Antibody variants against an S4 domain protein

The target is an RNA-binding S4 domain-containing protein from Bacteroidota: MEFQLNGQEYIQLNDLLKVLSLVGTGGEAKIRILEGEVFLNGEVCQVIRKKLREGDVVQLGEMEILISA

The starting antibody Fv, numbered sequentially along each chain: VH: EVQLVQSGAEVKKPGASVKVSCKASGYTFTDYLIHWVRQAPGQGLEWIGGIIPEYGSIKYRQKFQGRVTMTADTSTSTVYMELSSLRSEDTAVYYCARSKYEEDEETRPIGLDVWGQGTLVTVSS VL: DVQVTQSPSSLSASVGDRVTITCRSSQSLTESDGYTFLSWYLHKPGKAPQLLIYEASNRFSGVPDRFSGSGSGTDFTLTISSLQPEDFATYYCMQHRQFPYTFGQGTKVEIK

Predicted structure:
Amino acid sequence: MEFQLNGQEYIQLNDLLKVLSLVGTGGEAKIRILEGEVFLNGEVCQVIRKKLREGDVVQLGEMEILISA
Amino acid sequence: EVQLVQSGAEVKKPGASVKVSCKASGYTFTDYLIHWVRQAPGQGLEWIGGIIPEYGSIKYRQKFQGRVTMTADTSTSTVYMELSSLRSEDTAVYYCARSKYEEDEETRPIGLDVWGQGTLVTVSS
Amino acid sequence: DVQVTQSPSSLSASVGDRVTITCRSSQSLTESDGYTFLSWYLHKPGKAPQLLIYEASNRFSGVPDRFSGSGSGTDFTLTISSLQPEDFATYYCMQHRQFPYTFGQGTKVEIK
């Protein structure tokens, strides 16, 4: 799966999860991130508003998301 | 002044439940996680679990899964921990403690910075 | 789960001694950007634990200069450069990189 920044410098992790409908609310995004369910470039990421840039790879469960320009 | 104030000591029989409260003051209650940590006599510190006050409990340590419930009341800035099916091994001092969670890249967690005074729970037949 | 092991489990020292306590983690506690999820606590009988050191090496507010922390990855050290009478306590390291959070077994420091 791929998410295109379309001219934006970055997208925040909590916003990515909402935009892709992987969570229903910002509160749900916060819980999932803090529980350690999200990996960024192979490492657990618990930073709610982590800035995701071109080349970043986000994993949630079986989902893998490549951030692209 | 930032404070976490816990409810008083409890004496329980095996098989009963206990509910310990932790009232927060002096800071924005919903900006922090609340964790529960215990120390049994002669033992070290043991993390039990944590809660995001607005949204619900985070993972519990596996050995407590099914026996522990953590809840929060944001209107009173109070967190509760209930431990059921008590055994003598559950005799301990129970502490609540807060941690800042990572809202953004500039806010990094530093661990458990403020602790409650502790609540002694004694389980005896 | 991440296992955290302290050494020694206890020690006796004189006022003015340099004391070193080690903490070892079964997994790295350091992210690729260098941030380290290891903190140290002081615990005296009848009192709540107190945060001493965060991010392996940063002193928490109000902690005296004689306390210092070092290490990254899996190996960490707490040093008390000149032990004072008020430093008798049990010291714990804690990892908070992932749930469940885990403490070391503790190191009891006794003043001779």

All structures and binding outcomes described here are computed predictions, and none has been measured.

The first candidate carries heavy-chain E105W in CDR-H3 and ranks worse than the start. The glutamate forms a salt bridge with target K50 and a hydrogen bond to the K51 backbone. Tryptophan cannot supply that charge, a plausible cost, though the variant has no reliable pose. The start remains the working design.

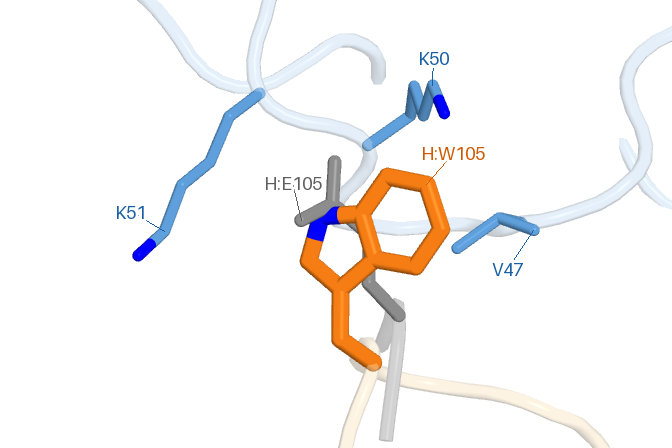
Heavy-chain E105W near target V47, K50 and K51, with the old side chain gray, the new one orange and target residues blue. Only one of the repeated predictions is pictured each time, with dashes for its possible hydrogen bonds; the text follows the consensus of the predictions, so the two can differ.

Heavy-chain I58V and Y101L together rank far worse. In CDR-H2, I58 rests against target E35, while Y101 in CDR-H3 lies against target K30, L34 and I48 and hydrogen-bonds to K30. Both replacements are smaller, but the new complex is too uncertain to show what changes, and neither swap can be blamed alone.

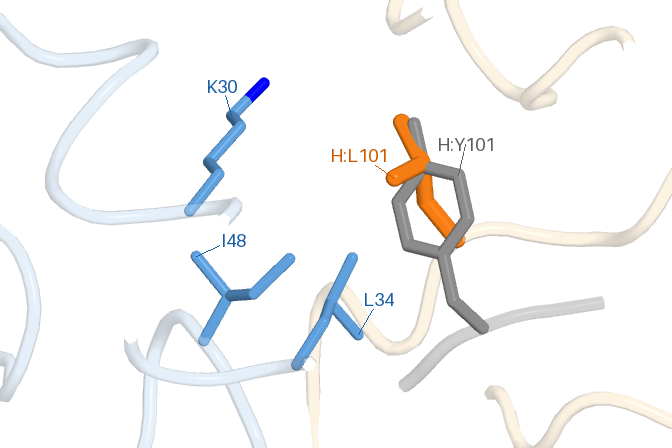
Heavy-chain Y101L beside target K30, L34 and I48.

With heavy-chain I58K and Y101D, the predicted effect is strongly negative. No dependable pose emerges. Aspartate would bring a charge close to target L34 and I48, where shedding water is probably costly, although the lysine may contribute too.

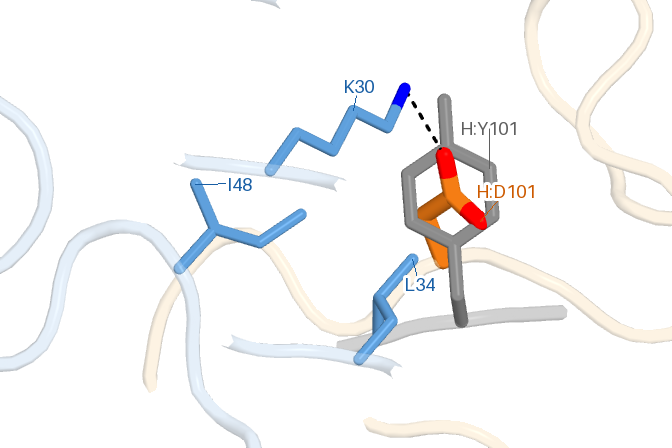
Heavy-chain Y101D with target K30, L34 and I48.

The candidate combining heavy-chain D104W and E105M ranks far worse. D104 only grazes target V47 and R49, whereas E105 pairs with target K50. The new contacts are uncertain, but removing neighboring acids likely weakens the loop's attraction to the target's basic R49–K51 stretch.

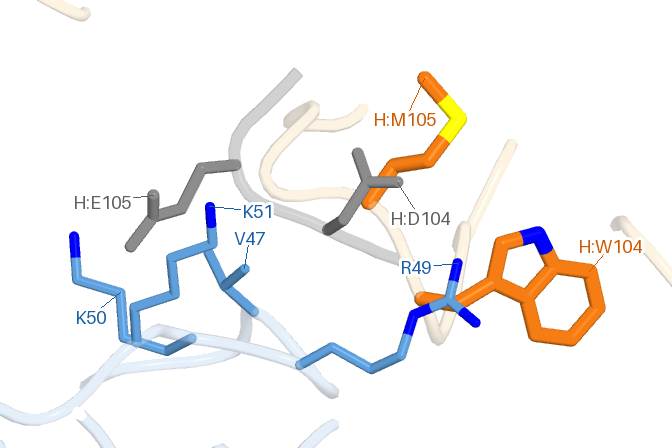
Heavy-chain D104W and E105M laid onto the earlier pose, with target V47, R49, K50 and K51.

Heavy-chain Y101I, made alone, ranks far better and becomes the working design. Isoleucine keeps the contact with target L34 but gives up the tyrosine's hydrogen bond to K30 and its reach to I48. Lost contacts do not explain a gain. A compact, beta-branched side chain may simply fit this spot or shape the loop better, which would also allow for the earlier result with leucine.

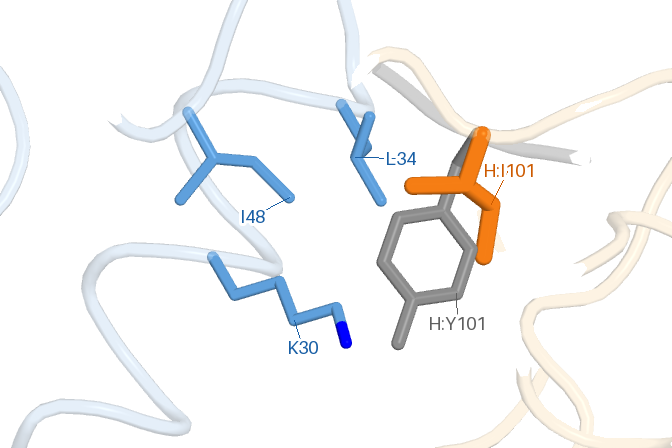
Heavy-chain Y101I beside target K30, L34 and I48.

On this background, heavy-chain E103D has a negative predicted effect. The glutamate forms salt bridges with target K30 and R49. Aspartate retains the R49 bridge and backbone hydrogen bond but loses K30, apparently because it is too short to serve both. Elsewhere, target E35 trades contact with heavy-chain I58 for a hydrogen bond to heavy-chain S57.

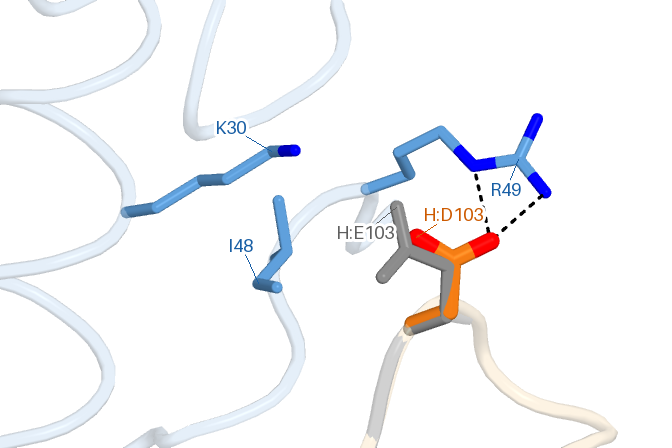
Heavy-chain E103D among target K30, I48 and R49.

Pairing heavy-chain L33I in CDR-H1 with K59H in CDR-H2 gives a candidate that ranks far worse. Position 33 only brushes target L34 either way, while position 59 exchanges a salt bridge to target E37 for a hydrogen bond to E35. Heavy-chain I52 and I101 also lose target L34, and the new contacts elsewhere seem not to compensate.

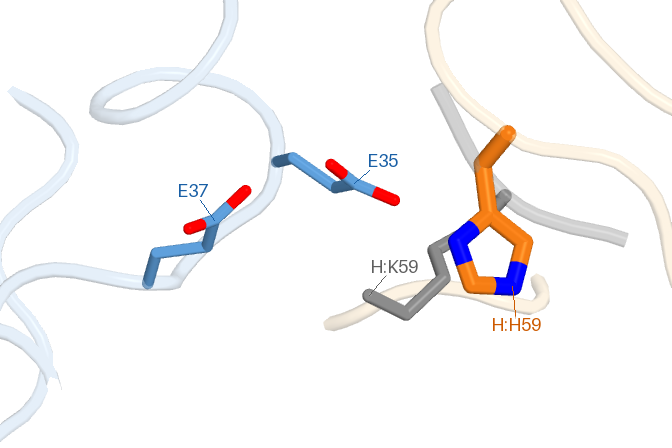
Heavy-chain K59H with target E35 and E37.

For heavy-chain E102L with light-chain E31N, the predicted effect is strongly positive, and both swaps enter the working design. Leucine preserves the contact with target V47 and the backbone hydrogen bond to I48, and is plausibly a better neighbor for valine than an acid is. Light-chain position 31, in CDR-L1, stays at the fringe of target E43, where removing a negative charge may ease repulsion. Light-chain D33 also gains a salt bridge to target K50. The swaps' shares of the gain cannot be separated.

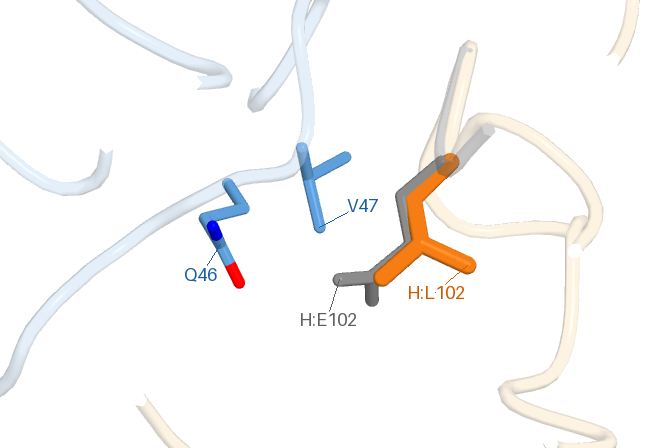
Heavy-chain E102L beside target Q46 and V47.

Heavy-chain I52V with I101V ranks about the same and is not carried forward. Position 52 still meets target I31 and L34, and position 101 still meets target K30 and L34. Slightly smaller beta-branched side chains appear adequate on this helix.

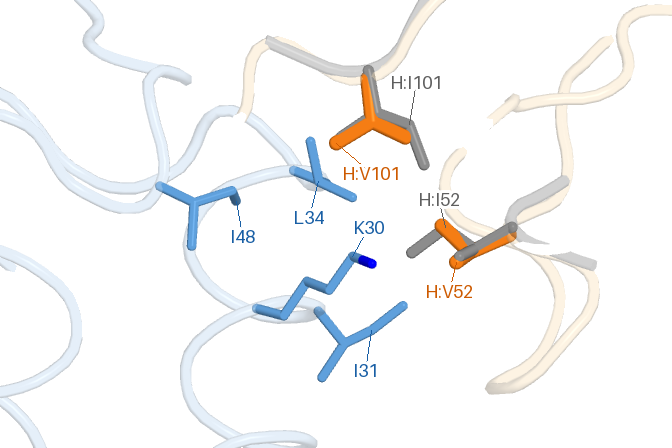
Heavy-chain I52V and I101V with target K30, I31, L34 and I48.

Light-chain F99Q in CDR-L3 leaves the ranking essentially unchanged. The ring's contact with target E35 gives way to a hydrogen bond to the L34 backbone, and target Q46 picks up contacts from heavy-chain L102 and light-chain H96. The exchange looks even, and the working design keeps phenylalanine.

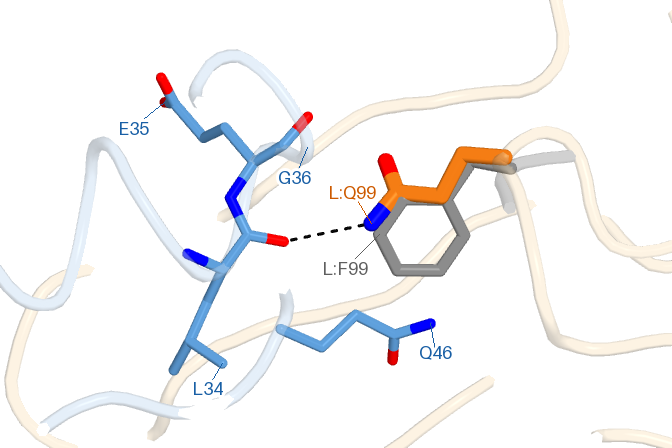
Light-chain F99Q near target L34, E35, G36 and Q46.

The predicted effect of heavy-chain I52V with light-chain S32R is roughly neutral, and neither is kept. Valine again holds target I31 and L34. Arginine loses the serine's side-chain hydrogen bond to target E43 but keeps the backbone one, lies along target N41 and E43, and bonds to the N41 backbone, perhaps offsetting the loss.

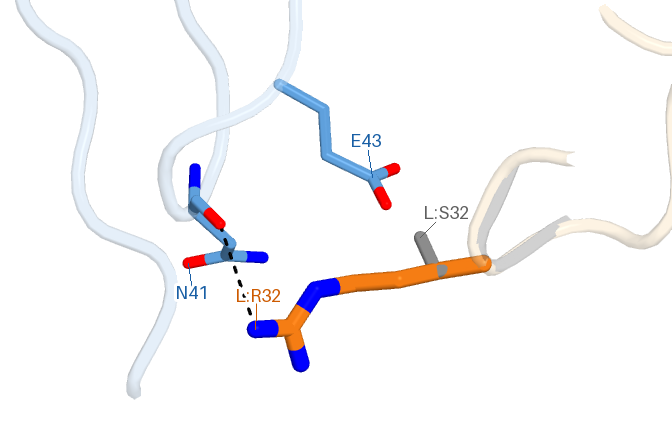
Light-chain S32R beside target N41 and E43.

Heavy-chain D104F with light-chain S32A ranks worse. In the working design, D104 now forms a salt bridge with target R49; phenylalanine touches that arginine without pairing with its charge. Alanine keeps only the backbone hydrogen bond to target E43. Either polar loss could account for the decline.

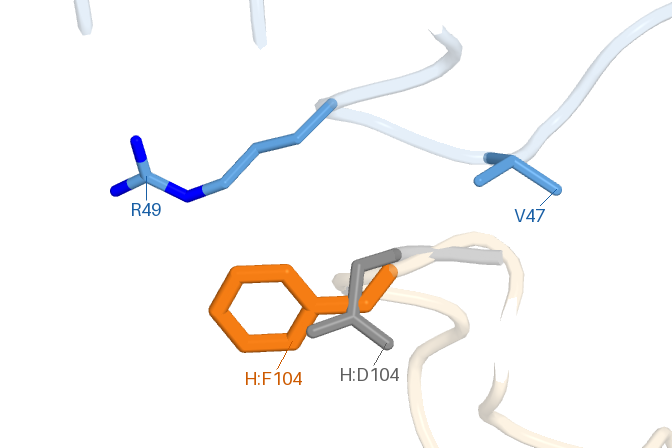
Heavy-chain D104F with target V47 and R49.

Combining heavy-chain I101A and light-chain S32F has a negative predicted effect. Alanine still reaches target L34 but no longer K30, suggesting that it is too small. Phenylalanine settles against target L40 and E43 and retains the backbone hydrogen bond, but lacks the serine's hydroxyl, so the cause may lie in either chain.

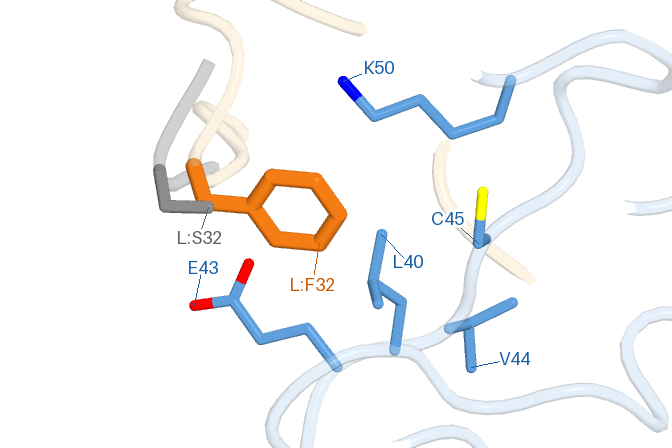
Light-chain S32F among target L40, E43, V44, C45 and K50.

A candidate with heavy-chain E54Y and I58N, both in CDR-H2, ranks worse. The salt bridge from E54 to target K30 disappears, and tyrosine finds no lasting partner. Asparagine only skims target E35, and heavy-chain I101 slips off target K30. New contacts from heavy-chain S57 and K59 apparently fail to make up the difference.

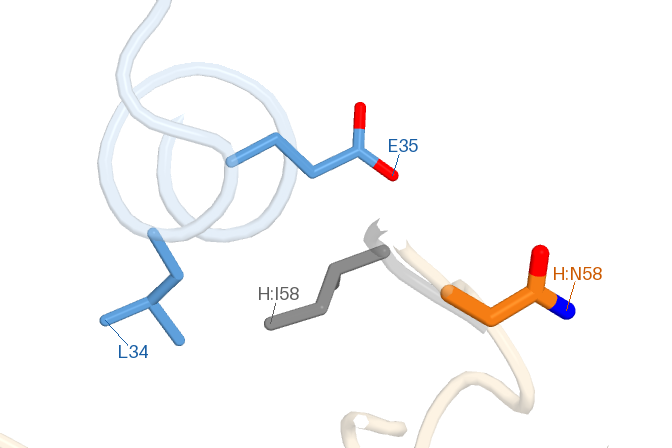
Heavy-chain I58N beside target L34 and E35.

On its own, heavy-chain D104G ranks far worse. Glycine loses both the close contact and the salt bridge with target R49. This single swap shows that the aspartate matters in the working design, probably through its charge, though glycine may also make CDR-H3 too flexible.

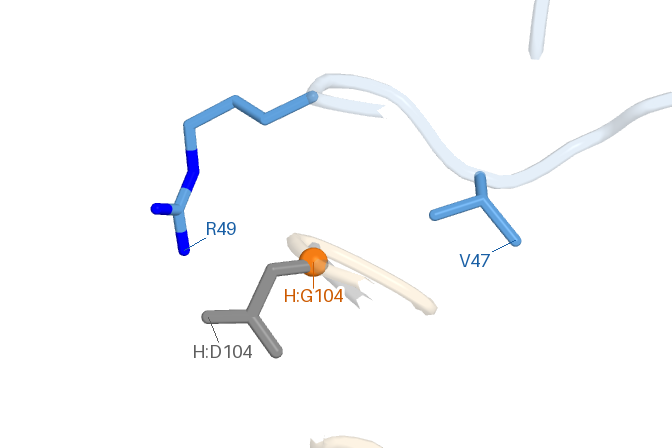
Heavy-chain D104G near target V47 and R49.

When heavy-chain L102D accompanies light-chain D33F, the predicted effect is strongly negative. The variant cannot be placed on the target with confidence. Judging from the old contacts, it returns an acid to the side of target V47 and removes the light-chain acid that pairs with target K50, both plausible penalties.

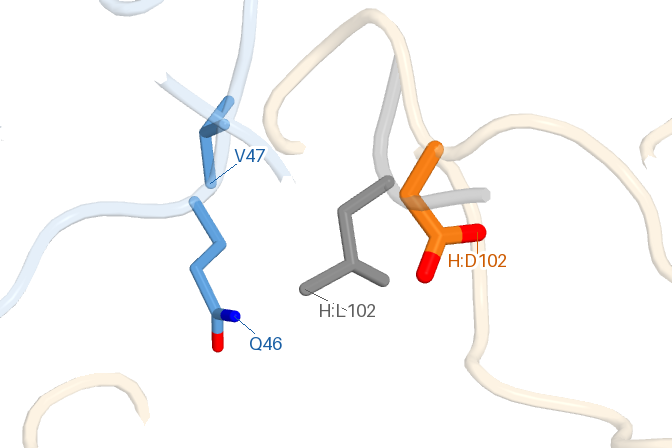
Heavy-chain L102D with target Q46 and V47.

Heavy-chain I101W with E105Q ranks far worse. Tryptophan spans target K30, L34 and I48, much as tyrosine does in the start, and heavy-chain E103 loses its bridge to K30. Glutamine keeps the hydrogen bond to the target K51 backbone but forfeits the K50 salt bridge. Excess bulk and lost charge may both count.

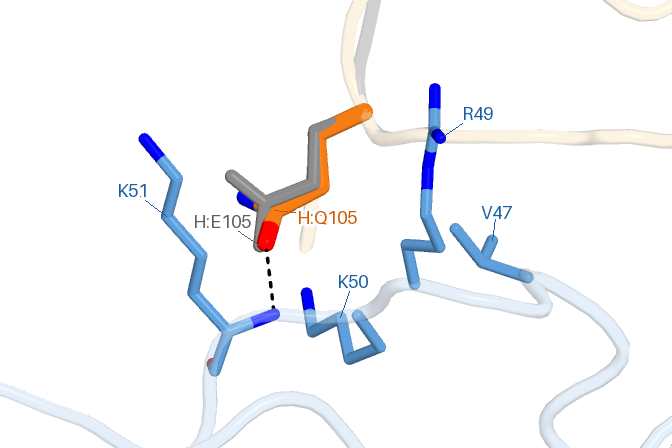
Heavy-chain E105Q near target V47, R49, K50 and K51.

Heavy-chain E105D with light-chain R97S ranks about level with the working design, which stays as it is. Aspartate maintains the salt bridge to target K50 and the hydrogen bond to the K51 backbone, suggesting that charge matters more than length here. Serine drops the arginine's salt bridge to target E43, with no evident net cost in this pairing.

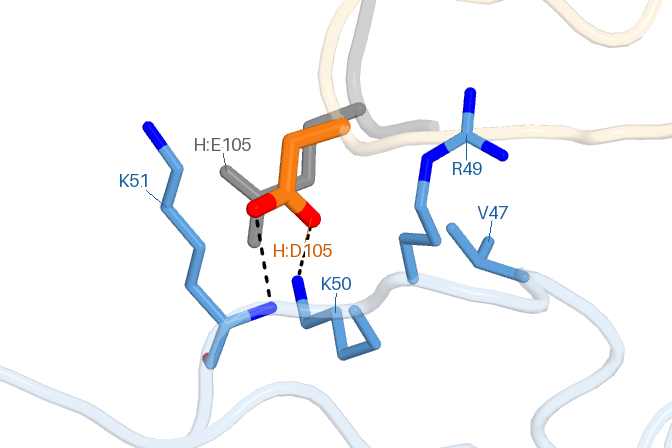
Heavy-chain E105D beside target V47, R49, K50 and K51.

The best design overall carries heavy-chain Y101I and E102L with light-chain E31N. It ranks far better than the start, and its interface is predicted with confidence. Its sequence is: VH: EVQLVQSGAEVKKPGASVKVSCKASGYTFTDYLIHWVRQAPGQGLEWIGGIIPEYGSIKYRQKFQGRVTMTADTSTSTVYMELSSLRSEDTAVYYCARSKILEDEETRPIGLDVWGQGTLVTVSS VL: DVQVTQSPSSLSASVGDRVTITCRSSQSLTNSDGYTFLSWYLHKPGKAPQLLIYEASNRFSGVPDRFSGSGSGTDFTLTISSLQPEDFATYYCMQHRQFPYTFGQGTKVEIK

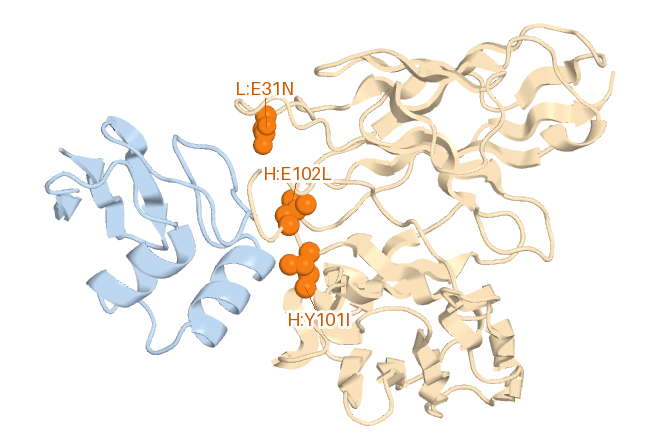
The whole final complex, with the target pale blue, the binder pale orange and side chains that differ from the start as orange spheres.

The predictions favor a binder whose CDR-H3 is first nonpolar and then acidic. Heavy-chain position 101 does best with a compact, beta-branched residue against target K30 and L34, with isoleucine clearly preferred to tyrosine and valine tolerated. Leucine at heavy-chain 102 appears to suit target V47 while its backbone bonds to I48, though its benefit is seen only alongside light-chain N31. The target's basic residues call for acids: a full-length glutamate at heavy-chain 103 for K30 and R49, aspartate at 104 for R49, and glutamate or aspartate at 105 for K50. Heavy-chain E54 and light-chain D33 extend that charge pairing.

Around this core, the favored designs keep aliphatic residues at heavy-chain 52 and 58 against the helix bearing target I31, L34 and E35, and retain heavy-chain K59. Light-chain positions 97 and 99 look more permissive, and light-chain 32 accepts serine or arginine near target E43. The predictions argue against removing the acids at heavy-chain 104 and 105 or shortening the one at 103. Largely on the evidence of paired swaps, they also discourage an acid beside target V47, and an aromatic, acidic or very small residue at heavy-chain 101, where even leucine is a doubtful substitute.